Reading substitutions in a minibinder against serine acetyltransferase

The surface in question lies near the N-terminus of a Bacteroidota serine acetyltransferase, where helices rich in hydrophobic side chains are flanked by loops offering polar groups. A helical minibinder of 64 residues covers it, mainly with its first helix. Nothing here has been measured in an assay: the structures and all effects on binding are a model's predictions.

Target sequence: MNKSYSIIQDWQANRKYTKGKLITVCFRIAHLASRNSLMKILLMPYLIIYKLIFEWILGIEIPYNLNIGKGFVVWHGPGLIIHRNSIIGSNCTLRHATTIGNKGFSNIECPKIGNNVNIGAHVCILGNIIVGDNAIIGAGSIVIKDVPSNAVVAGNPARIVNYNSPSKPELSD

Starting binder: DLMDMFYNLFEKLDKVLKALVDAADDDDDDDDDAEEKNIRIIERFQLAKKLAKDFFKELFKYLQ

Co-folded model of the target and the binder:
Amino acid sequence: MNKSYSIIQDWQANRKYTKGKLITVCFRIAHLASRNSLMKILLMPYLIIYKLIFEWILGIEIPYNLNIGKGFVVWHGPGLIIHRNSIIGSNCTLRHATTIGNKGFSNIECPKIGNNVNIGAHVCILGNIIVGDNAIIGAGSIVIKDVPSNAVVAGNPARIVNYNSPSKPELSD
Amino acid sequence: DLMDMFYNLFEKLDKVLKALVDAADDDDDDDDDAEEKNIRIIERFQLAKKLAKDFFKELFKYLQ
Repeated sequence: MNKSYSIIQDWQANRKYTKGKLITVCFRIAHLASRNSLMKILLMPYLIIYKLIFEWILGIEIPYNLNIGKGFVVWHGPGLIIHRNSIIGSNCTLRHATTIGNKGFSNIECPKIGNNVNIGAHVCILGNIIVGDNAIIGAGSIVIKDVPSNAVVAGNPARIVNYNSPSKPELSD
Repeated sequence: DLMDMFYNLFEKLDKVLKALVDAADDDDDDDDDAEEKNIRIIERFQLAKKLAKDFFKELFKYLQ
């Protein structure tokens, strides 16, 4: 197992929002439990409860075997739906009412999201597209084409409205 | 306060879960015989048990 993995690896990134801390810890526990067959059997009740509470009660669909990099930030939660074949890099921020998934043609046509991507509320990111590092996706955007690194996109369909500077390592607090 | 308590408990829980995953994983000893593998598996689960006791000891400290 990767020695750098921790169920609290997103804690500092969610320091301003208790619900985000708890959502991400629950996800990381479930993800760790899904790593091998014995752990799945031992923690099967937890994995069932994870799906029941998040998907059926809270309306938050973060599949526990999803690959999400360290520093995962979640604001609010309800209506966040991520397809299991999506890939999400480190230090990404996701918000409520946002869909990351396929266009309904095939389960393998899901987005690959880079590092330090900030995604607004009520966003759809659909299809076999790449969202580059440090991109900013404006609230309400429908993203169906690749987003270059450092781009700020908005609209339906989303288009580039600006470019930002690459994010620096977080040293302020 | 409450969030500091949860952080400490989750930190200890992380150690327990990682020890269990490591105990269940046998991909690093291809040439060992079955008895040596069984002894290491038992030792890894005993470590997980010790870490679980530490977790519950911390949990009960906050419940008192």

At the outset, binder Met3, Tyr7 and Phe10 gather around target Trp11. Binder Leu13 and Asp14 meet target Ile7, and further along, binder Leu17, Leu20, Val21 and Ala24 cover target Ile29, Leu32, Leu38 and Met39. Each trial changes the running best and is compared with it.

Under p.Ala24Gly, the interface is predicted to become stronger. Alanine in the first helix rests against target Leu38, while glycine only grazes Leu38 and Asn36. However, binder Leu17 gains contact with target Ile7 and Met39, and binder Leu20 with target Leu42. Removing the methyl group may let the helix settle closer. Gly24 is carried forward.

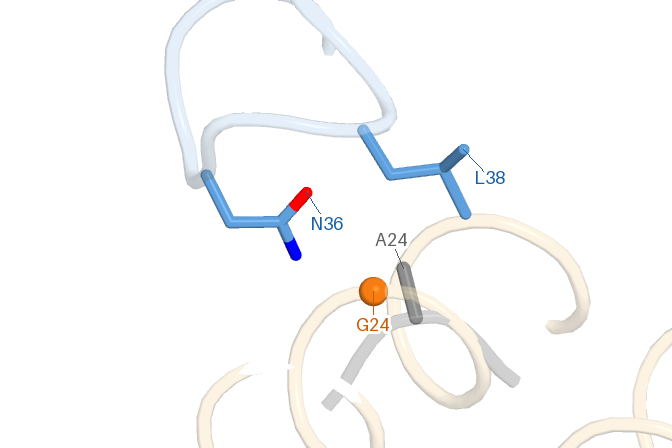
The p.Ala24Gly site with target Asn36 and Leu38, showing the old side chain in gray, the new in orange and the target in blue. Each close-up shows one of several predicted models, with close polar atoms joined by dashes; a bond that most other predictions lack is treated as absent in the text.

Checked in silico, p.Tyr7Gln + p.Leu13Phe + p.Leu20Gly looks like a downgrade. Binder Gln7 hydrogen bonds to target Trp11 but gives up the tyrosine's contact with Ile8, and binder Phe13 reaches target Ile29 as well as Ile7. Binder Gly20 loses the leucine's packing against target Met39 and Leu42, and binder Leu17 also leaves Met39. The lost hydrophobic coverage probably outweighs the gains, though no single substitution can be blamed.

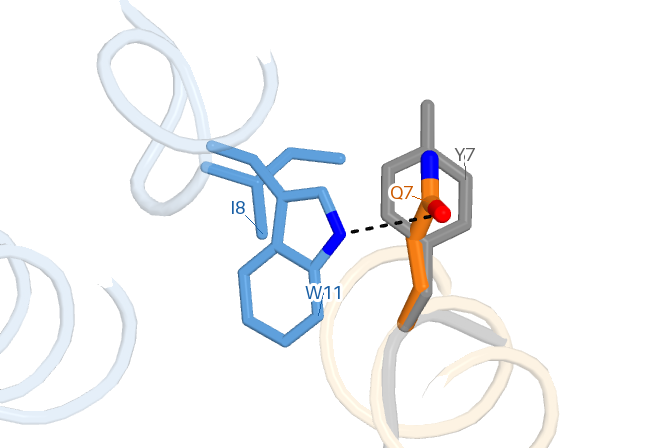
Binder p.Tyr7Gln with target Ile8 and Trp11.

The second helix receives p.Phe45Glu, and the expected outcome for binding is a decline. Phenylalanine lies against target Leu38, whereas glutamate finds no lasting partner on the target. A carboxylate may be unwelcome so near a hydrophobic patch, especially in an already acidic binder.

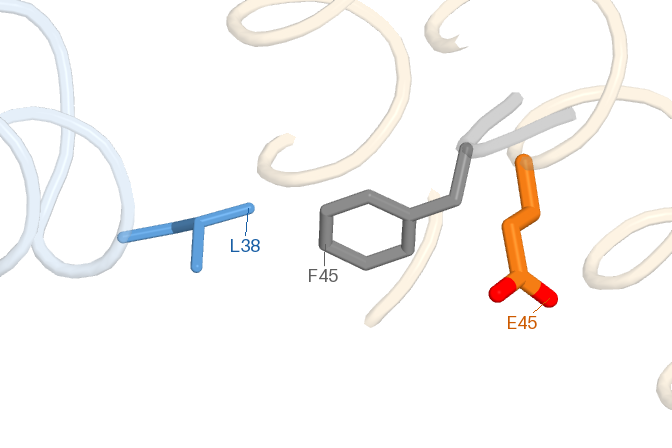
Binder p.Phe45Glu with target Leu38.

With p.Glu11Asp + p.Leu13Gln + p.Asp22Ser, the modelled interface becomes far weaker. Beforehand, binder Glu11 and Leu13 sit against target Ile8 and Ile7 respectively, and binder Asp22 brushes target Met1. The variant cannot be placed reliably, so its contacts are unknown. A polar glutamine facing Ile7 is a plausible culprit, but is not tested alone.

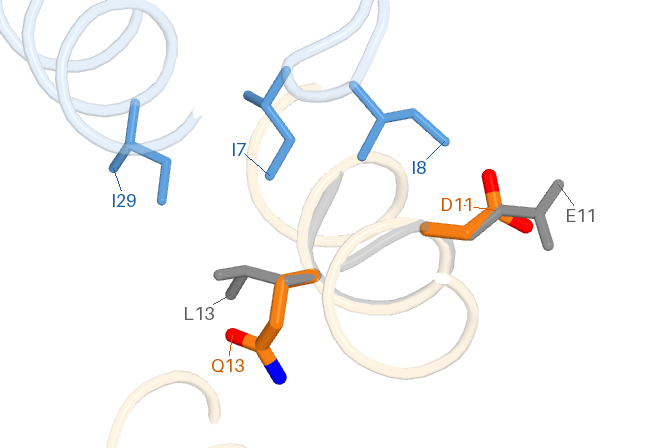
Binder p.Glu11Asp + p.Leu13Gln with target Ile7, Ile8 and Ile29.

In the computation, p.Lys49Arg looks like a wash. Neither side chain holds on to the target from this spot in the second helix, and the positive charge is preserved. The running best keeps its lysine.

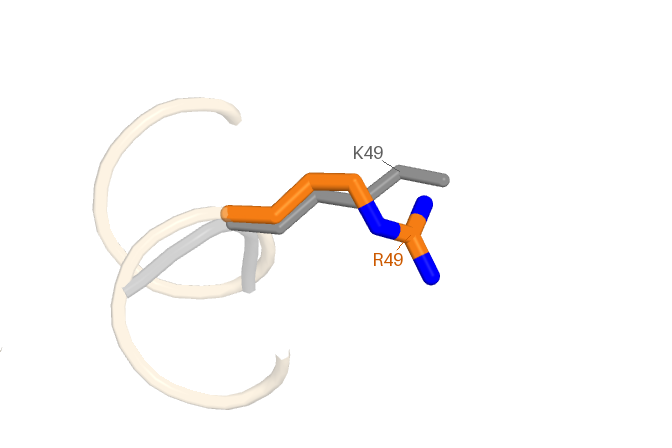
Binder p.Lys49Arg, with no target residue near enough to draw.

The next change is p.Leu20Val, and predicted binding declines. Leucine spans target Met39 and Leu42, but the shorter valine reaches only Met39. Binder Leu17 also loses target Ile7 and Ile29, and binder Val21 loses target Arg35. Leucine's reach seems to help seat this whole stretch of helix.

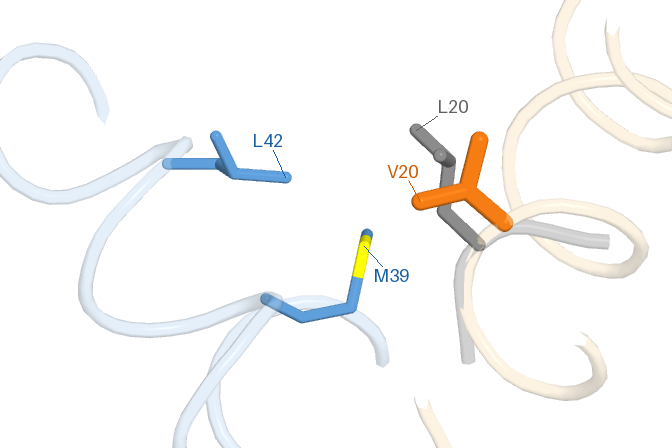
Binder p.Leu20Val with target Met39 and Leu42.

Under p.Met3Leu + p.Phe6Val + p.Asp25Asn, the interface is expected to weaken. Binder Met3 fits against target Trp11 and Thr18, which leucine merely skims. Binder position 6 stays at the fringe of Trp11, and position 25 keeps its hydrogen bond to target Asn36. The clearest difference is thus at position 3, where flexible methionine may fit better than branched leucine, although the other substitutions could contribute.

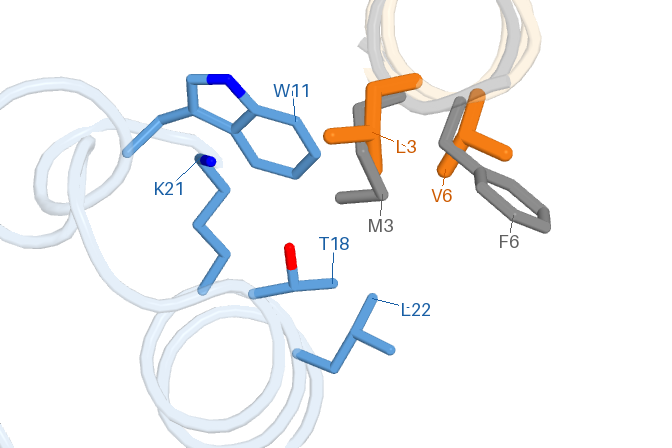
Binder p.Met3Leu + p.Phe6Val with target Trp11, Thr18, Lys21 and Leu22.

Modelled together, p.Met3Leu + p.Asp14Ile + p.Leu20Phe look like a severe downgrade. No trustworthy placement emerges, so only the old contacts offer clues. Binder Asp14 hydrogen bonds to the backbone of target Ile7, which an isoleucine side chain cannot do. Phenylalanine might also crowd target Met39 and Leu42, and the methionine beside target Trp11 is again gone.

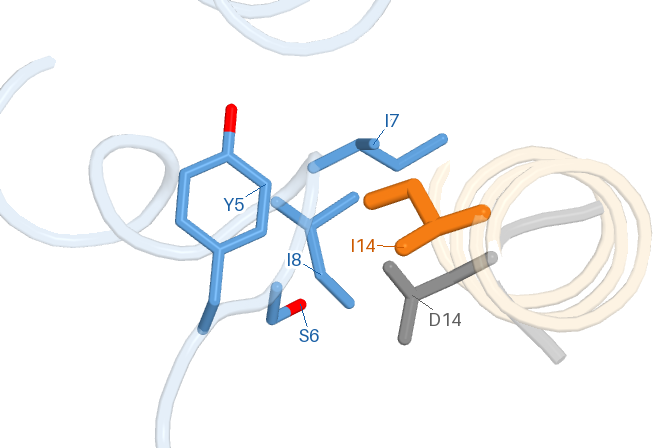
Binder p.Asp14Ile, overlaid on the earlier design's pose, with target Tyr5, Ser6, Ile7 and Ile8.

The binder takes p.Asp27Ile + p.Asp28Leu + p.Phe45Met, and the computed outcome is an improvement. The two aspartates have little hold on the target, whereas binder Ile27 leans on target Leu38 and binder Leu28 on Asn36 and Leu38. Binder Met45 gives up the phenylalanine's contact with Leu38, and binder Leu17 and Leu20 shed the contacts gained with Gly24. Covering Leu38 from the first helix may more than repay those losses. All three substitutions enter the running best.

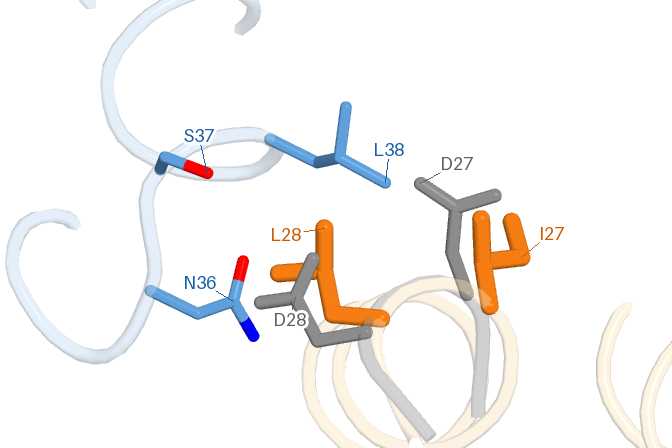
Binder p.Asp27Ile + p.Asp28Leu with target Asn36, Ser37 and Leu38.

With p.Leu13Ile, the predicted interface is neither stronger nor weaker. Both isomers rest on target Ile7, suggesting that branching matters little here when size and hydrophobicity are kept. Leucine stays.

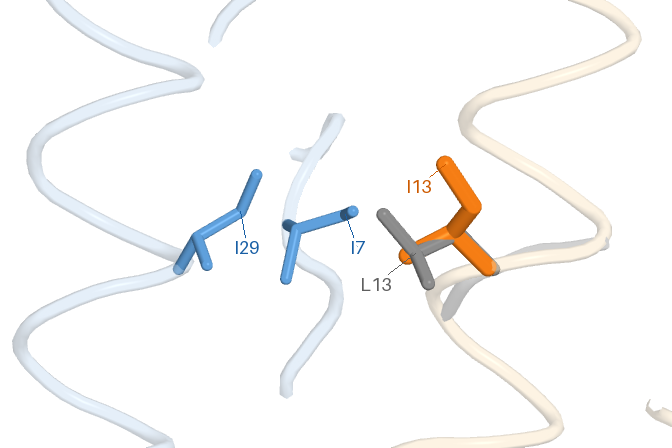
Binder p.Leu13Ile with target Ile7 and Ile29.

Checked in silico, p.Leu47Lys comes out about even. This second-helix position has no persistent target contact with either residue, which probably explains why it tolerates a charge. The substitution is not kept.

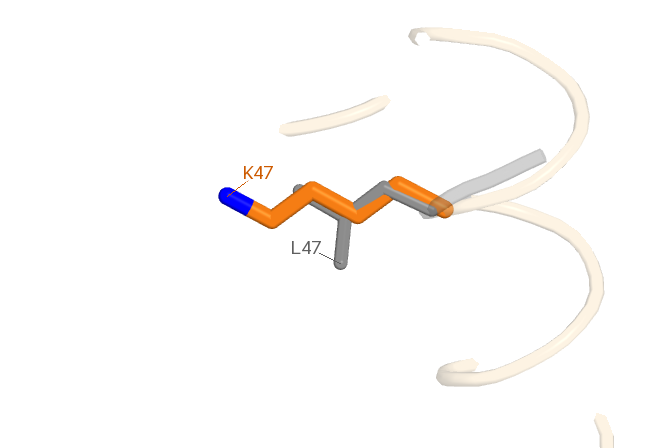
Binder p.Leu47Lys, with no target residue within drawing range.

The change p.Leu13Val + p.Leu17Val + p.Lys18Arg brings a steep decline in predicted binding. Each position keeps its target partner: Ile7, Leu32 and the backbone of Tyr5, respectively. Elsewhere, binder Phe10 loses target Ile8, and binder Asp14 loses its packing against target Ser6. Valines are shorter than leucines and less suited to a helix, so they may disturb the fit, but the contacts alone hardly explain so large a drop.

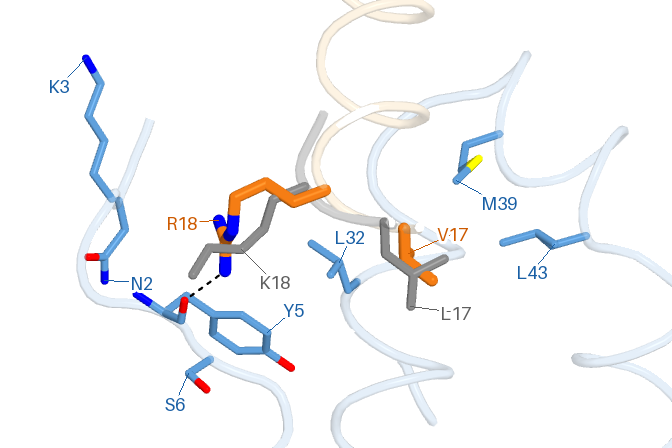
Binder p.Leu17Val + p.Lys18Arg with target residues including Tyr5, Ser6, Leu32 and Met39.

Under p.Glu11Lys, the modelled interface stays about as strong, and the running best is unchanged. Lysine lies against target Ile8 just as glutamate does, so the contact probably uses the side chain's hydrocarbon stem regardless of charge.

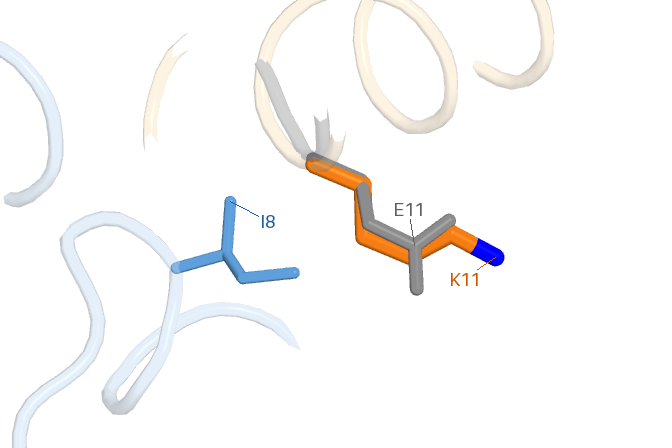
Binder p.Glu11Lys with target Ile8.

By computation, p.Glu11Gly looks like a wash and is set aside. Glycine keeps only a glancing contact with target Ile8, so even the stem appears dispensable, perhaps because binder Tyr7 and Phe10 also cover that residue.

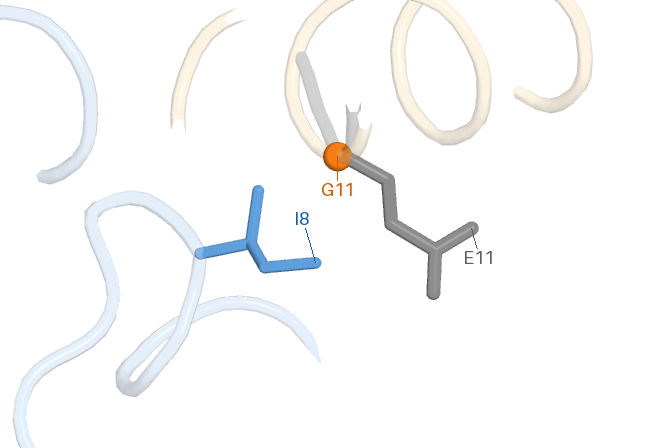
Binder p.Glu11Gly with target Ile8.

The binder receives p.Asp1Ser + p.Glu11Lys + p.Leu28Asp, and predicted binding improves. Binder Ser1, like the aspartate before it, has no stable target contact, and Lys11, neutral when tried alone, stays on target Ile8. The restored Asp28 trades leucine's packing for hydrogen bonds to the side chain and backbone of target Ser37. Binder Asp14 gains a hydrogen bond to target Ser6, and binder Leu17 and Leu20 regain target Ile7 and Leu42, while binder Lys18 and Val21 let go of target Tyr5 and Leu32.

Asp28 is an appealing explanation, since a carboxylate suits the exposed backbone amides at the start of a target helix. Its earlier contact there is only marginal, so its new surroundings may matter, and its effect is not separated from that of Ser1. All three substitutions are carried forward.

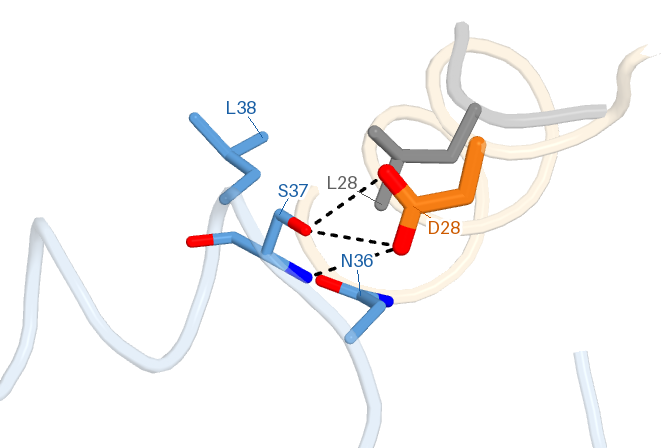
Binder p.Leu28Asp with target Asn36, Ser37 and Leu38.

With p.Asp22Asn + p.Ala23Lys + p.Asp28Thr, the interface is predicted to become much weaker. Binder Asn22 loses the aspartate's contact with target Met1, binder Lys23 only brushes target Leu38 and Leu42, and binder Thr28 forfeits the hydrogen bonds to target Ser37. Binder Lys18 and Val21 recover target Tyr5 and Leu32, but binder Leu20 slips off target Leu42. This fits an important role for Asp28 without proving it.

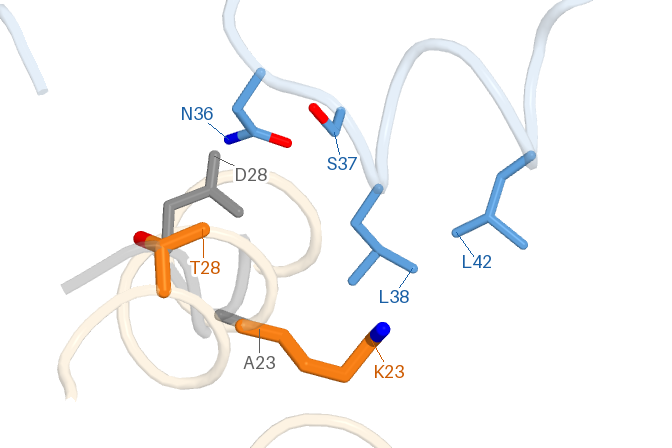
Binder p.Ala23Lys + p.Asp28Thr with target Asn36, Ser37, Leu38 and Leu42.

The best design overall therefore carries p.Asp1Ser + p.Glu11Lys + p.Ala24Gly + p.Asp27Ile + p.Phe45Met. It is predicted to bind far better than the starting binder, with a confidently modelled interface.

Final binder: SLMDMFYNLFKKLDKVLKALVDAGDDIDDDDDDAEEKNIRIIERMQLAKKLAKDFFKELFKYLQ

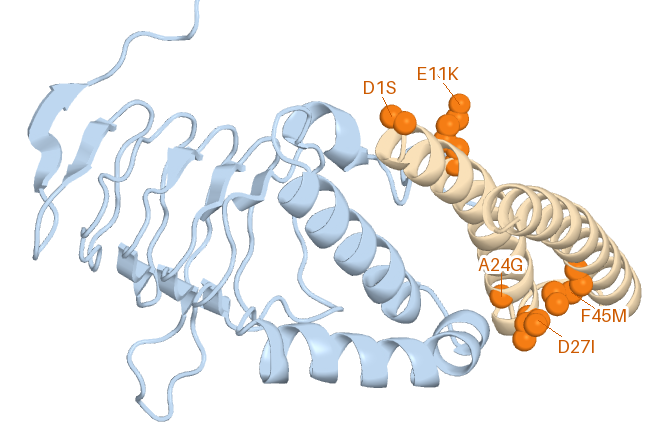
The whole final complex, with the target in pale blue, the binder in pale orange and side chains that differ from the start as orange spheres.

For this target, the predictions favor a hydrophobic helical face with polar anchors at the neighboring loops. Binder Met3, Tyr7 and Phe10 surround target Trp11, leucine or isoleucine at binder position 13 covers target Ile7, and binder Leu17 and Leu20 reach target Ile29, Leu32, Met39 and Leu42. Glycine is preferred to alanine at position 24, the only gain traced to a single substitution, and binder Ile27 covers target Leu38. The anchors are binder aspartates: Asp14 bonds to target Ser6 and the Ile7 backbone, Asp25 to target Asn36, and Asp28 to target Ser37.

Binder positions 11, 47 and 49 tolerate the single substitutions tried. The predictions argue against shortening Leu20 or placing glutamate at position 45. With less certainty, because those changes come in groups, they also disfavor leucine at position 3, a polar residue at 13, valines at 13 and 17, isoleucine at 14 and threonine at 28.